# Mutating a nanobody against a stress-response A/B barrel protein

The target is a bacterial stress-response A/B barrel domain-containing protein.

Target sequence: MITHVVMMKFKPEVCDNDIDELEALLDGLPDKIDEIQSYDFGRDLVGSDRSYNFALVSVFANRDTLKHYQEHPAHQVVVKKLGGMCEHIAVVDYRNAPYRQQDENEPDPLKRNDLFRRP

Starting nanobody: QVQLQESGGGLVQAGESLRLSCAASGGTDIIVTMGWFRQAPGKEREFVASINYYFDTTYAMDFVKGRFTISRDNSKNTLYLQMNSLKPEDTAVYYCAAMIYFGDPEDEDFYSYWGQGTQVTVSS

Co-folded model of the target and the binder:
């Protein structure tokens, strides 16, 4: 399993209507692209100097299914929209561990609603 | 489909210059990043330089920095690699490649379309 994380920093002129359009495009992708196993996105709540404006977290079976998603025609519409809206895009692709729960030697995971829940 | 054709390779002496061109056709509006790769005899293909078409940012490996310059001509859908101060170790087949999403420019697996390559030979 591969988690694909995208963080987006928007240009100053981007308005709520632009973001609404992006959200509508993203909402449509899971129905069009079978390789998407999980697809979650949203606007930043905090708005600090270090904050990006929007994030996408998605899950794929392997590198080949991620590549097929990225090359899919429906995804290309999103790529063009992002290219026009963003001044910067950051991406992380990481392999999910077989177990999502921490083992007994790691910090207490029960503080899941803690805003400082760092690994 | 995006089609890529390299040109401008050849035989030159060390210290000379060459300019490679890559003509892109067939739905080029989907291109996000163009890159140059090279493969020397008996070696793995390696990333040389890239240009992101949305952000107009360029990135080049340290072994060519200051000698090679990547550029483009929007009106002709042509990518260039200006290679100055050529060395025998620059001898390779040079490939242009296109990425159609926001991926790592150094990772060849993220490039969806490739040219056939052009040979550059630098003699001592």
């Amino acid at each position: 399993m591969i988690t694909h994380v995208v963080m987006m920093k928007f240009k100053p002129e981007v308005c709520d209507n632009d973001i609404d359009e992006l959200e509508a495009l993203l909402d449509g992708l899971p129905d069009k692209i079978d390789e998407i196993q999980s697809y979650d996105f949203g606007r930043d709540l905090v708005g600090s100097d270090r904050s990006y404006n929007f994030a996408l977290v998605s899950v794929f079976a392997n590198r080949d299914t991620l590549k097929h998603y990225q090359e899919h025609p429906a995804h290309q519409v999103v790529v063009k929209k992002l290219g026009g809206m963003c001044e910067h895009i950051a991406v992380v692709d990481y392999r999910n561990a077989p177990y999502r729960q921490q083992d007994e030697n790691e910090p207490d995971p029960l503080k899941r609603n803690d805003l400082f829940r760092r690994p | 489909q995006v089609q890529l054709q390299e040109s401008g390779g050849g035989l030159v002496q060390a210290g000379e210059s060459l300019r490679l061109s890559c003509a892109a056709s067939g739905g080029t509006d989907i291109i996000v990043t163009m890159g140059w790769f090279r493969q020397a005899p008996g070696k793995e293909r390696e990333f040389v330089a890239s240009i992101n078409y949305y952000f107009d940012t360029t990135y080049a490996m340290d072994f060519v920095k200051g000698r090679f310059t990547i550029s483009r001509d929007n009106s002709k859908n042509t990518l260039y690699l200006q290679m100055n101060s050529l060395k025998p170790e620059d001898t390779a087949v040079y490939y242009c490649a296109a990425m159609i999403y926001f991926g790592d420019p150094e990772d060849e697996d993220f490039y969806s379309y490739w040219g056939q390559g052009t040979q550059v030979t630098v003699s001592s």

Nothing here has been measured: all structures and effects on binding are a model's predictions.

## Y54F, I100V and G103A

Together, Y54F, I100V and G103A (numbered sequentially along the chain) are predicted to impair binding sharply. In the starting design, our first template, Y54 of CDR2 rests against target G83. In CDR3, I100 packs against target E71 and Q76, while G103 makes no steady contact. The mutations are conservative, yet the variant has no reliable pose, so contacts cannot explain the loss. The template stays.

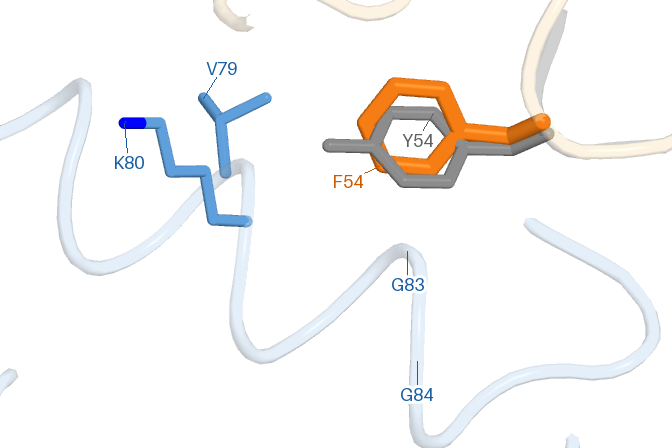
Y54F overlaid on the template's pose, with the old side chain gray, the new one orange, and target V79, K80, G83 and G84 blue. These views use one predicted model apiece and draw its polar contacts as dashes; the text goes by what most predictions agree on, which may be fewer bonds.

## I100M, Y101Q and F102L

This CDR3 trio is also predicted to impair binding severely. Template Y101 lies against target Q70 and E71, and F102 against the target's hydrophobic V79 and I89. The model cannot place the variant confidently. Removing two aromatic rings may cost too much packing, though I100M could contribute.

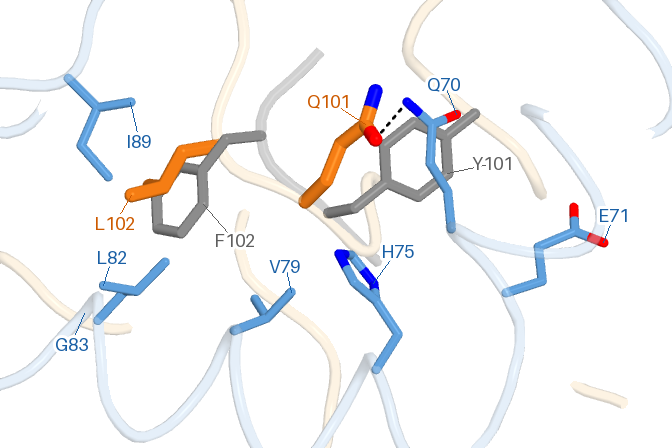
F102L and Y101Q, with target Q70, E71, V79 and I89.

## D29R, F55N, Y101W and F110V

These mutations are predicted to impair binding greatly and are discarded. Template D29 forms a salt bridge with target K80, which arginine could repel. Binder F55 packs against target E87 and I89, a job for which a small, polar asparagine seems poorly suited. With no dependable pose, these remain inferences, and the roles of Y101W and F110V are unknown.

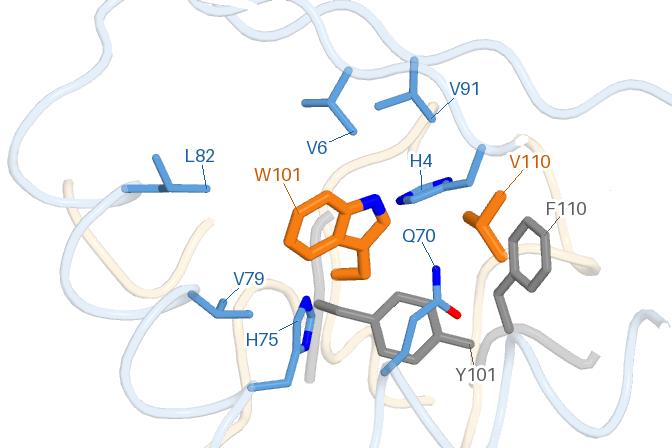
Y101W and F110V, with target H4, Q70, H75, V79 and V91.

## I100V, Y101G, D109E and F110L

This combination is predicted to improve binding and becomes the template. Where F110 only grazed target R63, L110 packs against target L66 and K67. Binder E109 keeps the salt bridge to target R63, despite nearing the like-charged D64.

V100 still packs against target E71, while G101 gives up the tyrosine's packing. Elsewhere, binder I30 gains contact with target Q76, binder F102 gains a backbone hydrogen bond to target Q70, and binder D107 approaches the target's acidic D93. Smaller side chains may let CDR3 settle better, but no single mutation can be credited.

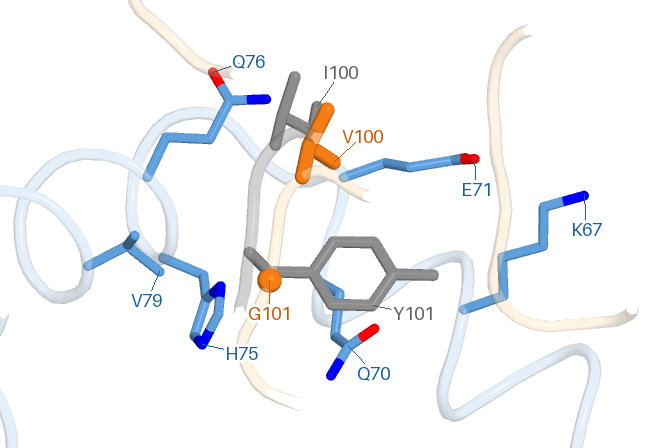
I100V and Y101G, with target Q70, E71, H75, Q76 and V79.

## D29L, Y54F and D56G

Binding is predicted to improve with these mutations, and all three carry forward. D29 had been only brushing target K80, whereas L29 packs against target Q76. Without its hydroxyl, F54 contacts target V79 as well as G83. Position 56 makes no steady contact either way.

Binder I30 trades packing on target Q76 for a backbone hydrogen bond to it and now lies against V79 and K80, while binder Y111 loses a backbone hydrogen bond to target K67. Better hydrophobic cover around target V79 plausibly outweighs that loss. Y54F also appeared in the first variant, so a rejected combination need not rule out its members.

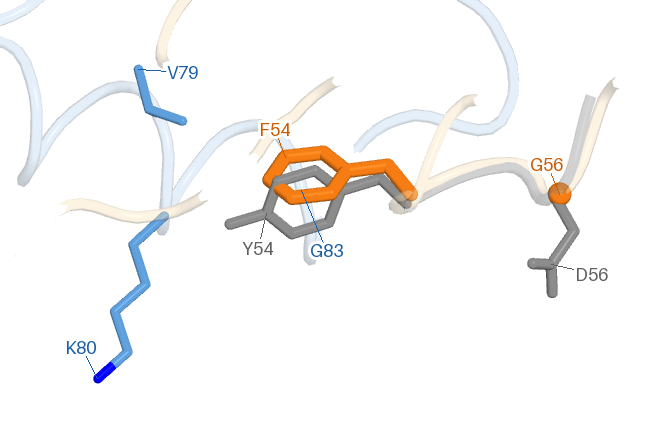
Y54F and D56G, with target V79, K80 and G83.

## V100I and E109D

Restoring these two starting residues is predicted to impair binding, so the template stands. I100 adds packing against target Q76, D109 retains the salt bridge to target R63, and binder Y111 regains its hydrogen bond. The only lost contact is binder D107's packing against R63, so the contacts do not clearly explain the decline.

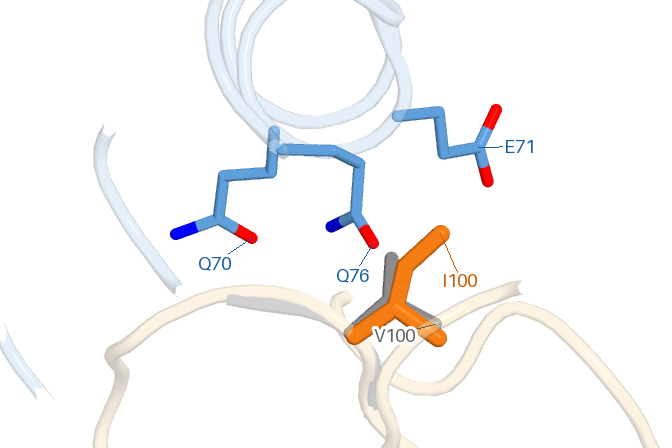
V100I, with target Q70, E71 and Q76.

## M99Q and G103A

M99Q with G103A is predicted to improve binding, giving a new template. Neither residue at position 99 steadily contacts the target. A103 skims target Q70 and V91, where glycine skimmed only V91, and binder L110 gains packing against target R63. Alanine restricts the backbone more than glycine and might steady this version of the loop, though G103A did not rescue the first variant and M99Q could matter as much.

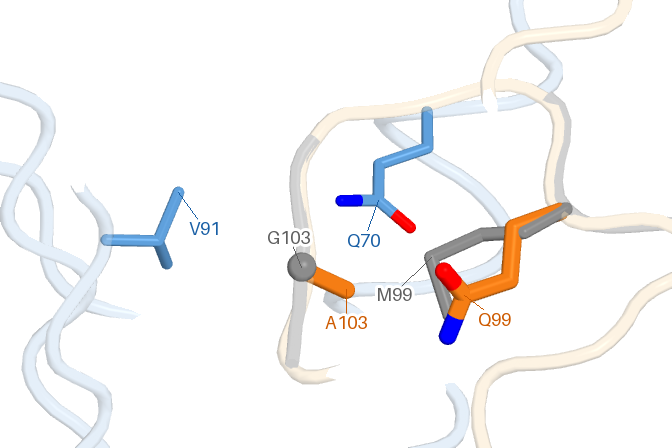
G103A and M99Q, with target Q70 and V91.

## Y53W, V100I and G101Y

These three enlargements are predicted to impair binding sharply. W53, like the tyrosine before it, makes no lasting contact. I100 adds packing against target Q76, and Y101 against target Q70 and E71. However, binder I30 and F54 both lose their packing on target V79, and F102 loses its backbone hydrogen bond to target Q70. Extra bulk in CDR3 seems to gain local contacts at the expense of others.

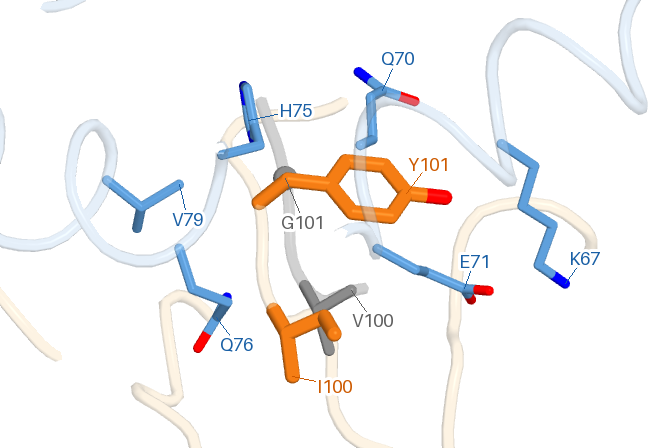
V100I and G101Y, with target Q70, E71, Q76 and V79.

## F102R, E109D, Y111F and S112Y

This set is predicted to impair binding severely. Template F102 sits against target V79, L82 and I89, a nonpolar patch unlikely to welcome arginine's charge. Binder S112 hydrogen-bonds to target E71, and a much larger tyrosine may not fit there. The variant's placement is too uncertain to confirm either idea.

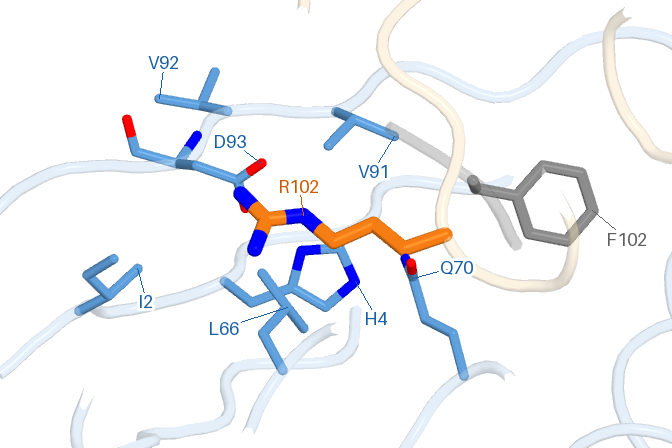
F102R overlaid on the template's pose, with target H4, L66, Q70, V91 and D93.

## F54Y, V100I and L110F

Reverting these three positions is predicted to impair binding greatly. Y54 loses contact with target V79, and binder D107 stops packing against target R63. Meanwhile, I100 adds packing on target Q76, and F110 reaches target K67 and Q70 in addition to R63 and L66. Touching more residues evidently does not guarantee a better fit.

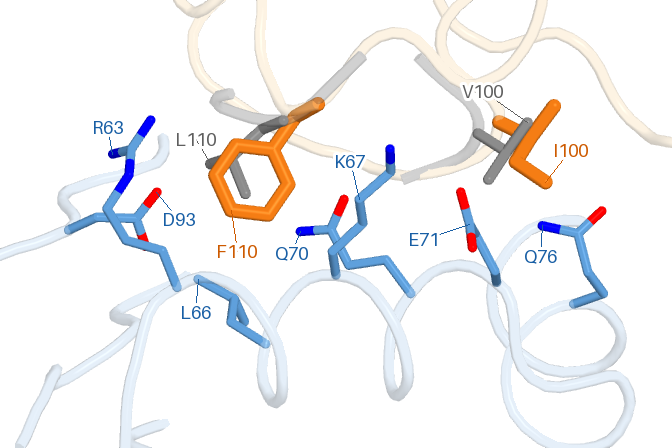
L110F and V100I, with target R63, L66, K67, Q70 and Q76.

## F55I and V100H

The pair is predicted to impair binding heavily. Template F55 spans target C86, E87, H88 and I89, a stretch that isoleucine may cover less well than a flat ring. Histidine puts a larger, more polar group where V100 meets target E71 and Q76. No trustworthy pose emerges, and either mutation could be responsible.

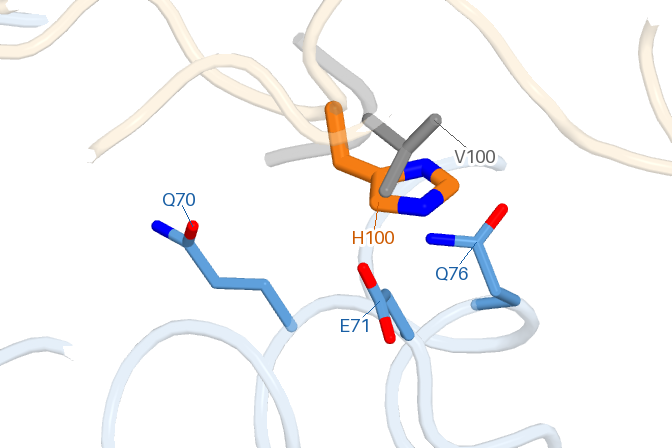
V100H overlaid on the template's pose, with target Q70, E71 and Q76.

## F54E, E109D and L110Y

Here, too, the mutations are predicted to impair binding sharply. Glutamate puts a charge where F54 covered target V79 and G83, aspartate shortens the reach toward target R63, and tyrosine adds bulk beside target L66. Each is a plausible cost, but the model finds no convincing arrangement to inspect.

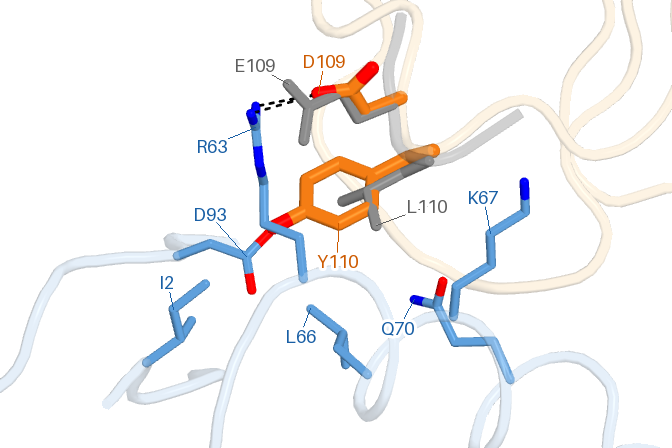
L110Y and E109D, with target R63, L66, K67 and Q70.

## F102L, D107N and L110Q

These substitutions are predicted to impair binding severely. Asparagine removes the charge behind D107's salt bridge to target R63. Glutamine puts a polar group where L110 met target L66, and L102 offers less surface to the target's nonpolar patch. The pose is unresolved, so these explanations are tentative.

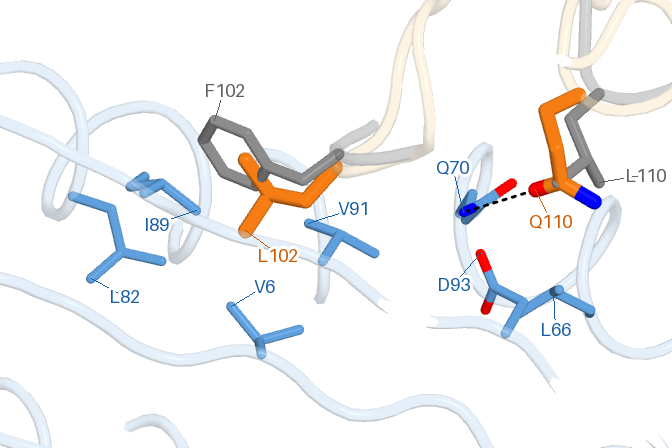
F102L and L110Q, with target L66, Q70, L82 and I89.

## V32T and D107R

V32T with D107R is predicted to impair binding greatly. Binder position 32 only grazes target V79, before and after. R107 loses the salt bridge to target R63 and merely brushes the target's R63, D93 and R112. The nanobody shifts, and its L110 no longer packs against R63. Charge reversal is the likelier cause, although it is not tested alone.

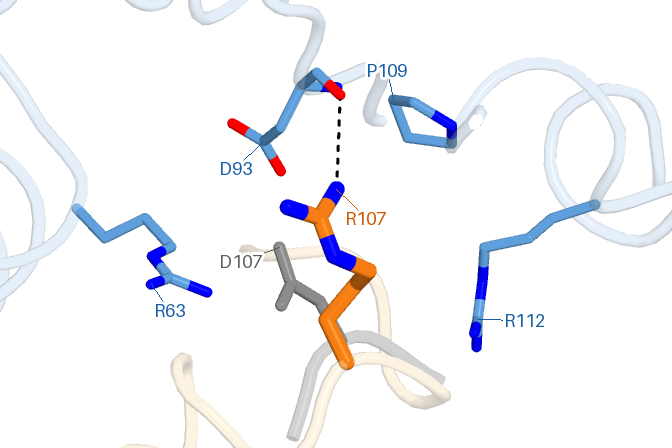
D107R, with the template overlaid on the new pose, beside target R63, D93, P109 and R112.

## F55L, V100L and F102L

Placing leucine at all three sites is predicted to impair binding sharply. The template's F55 and F102 both contact target I89, and V100 lies against target E71. Leucine keeps each site hydrophobic, yet the variant cannot be placed reliably, which suggests that shape matters too.

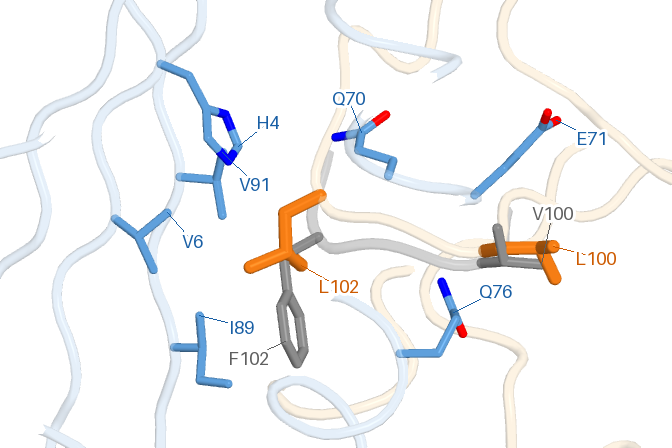
F102L and V100L, with target Q70, E71, Q76, I89 and V91.

## The final design

The best design is the template established by M99Q and G103A. It carries D29L, Y54F, D56G, M99Q, I100V, Y101G, G103A, D109E and F110L. Together these are predicted to improve binding greatly over the start, with a confidently modelled interface.

Final sequence: QVQLQESGGGLVQAGESLRLSCAASGGTLIIVTMGWFRQAPGKEREFVASINYFFGTTYAMDFVKGRFTISRDNSKNTLYLQMNSLKPEDTAVYYCAAQVGFADPEDEELYSYWGQGTQVTVSS

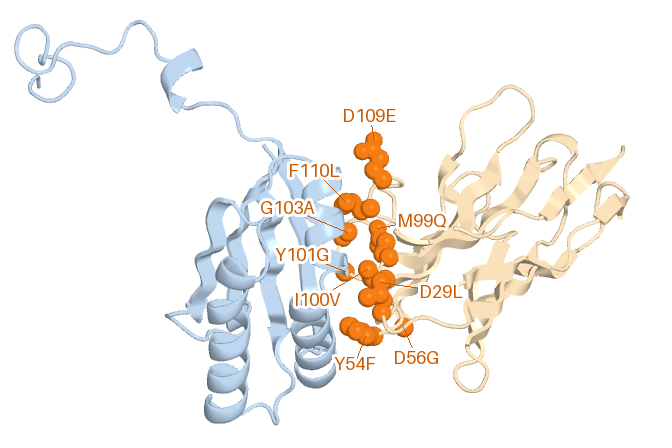
The final complex, with the target pale blue, the binder pale orange and side chains that differ from the start as orange spheres.

## What this target wants

The predictions favor hydrophobic cover over the target surface from V79 to I89, supplied by binder I30, F54, F55 and F102, with L29 nearby against target E71 and Q76. They also favor acidic side chains, D107 and E109, at target R63, alongside a leucine at binder position 110 against target L66. Around target Q70 and E71, compact binder residues fare best: V100, G101 and the hydrogen-bonding S112.

Because mutations always came in groups, each positional preference is an inference. With that caveat, the predictions argue against replacing the binder's rings at 55 and 102, putting charge at 54 or 102, removing the negative charge at 107, or adding bulk at 100, 101 and 110.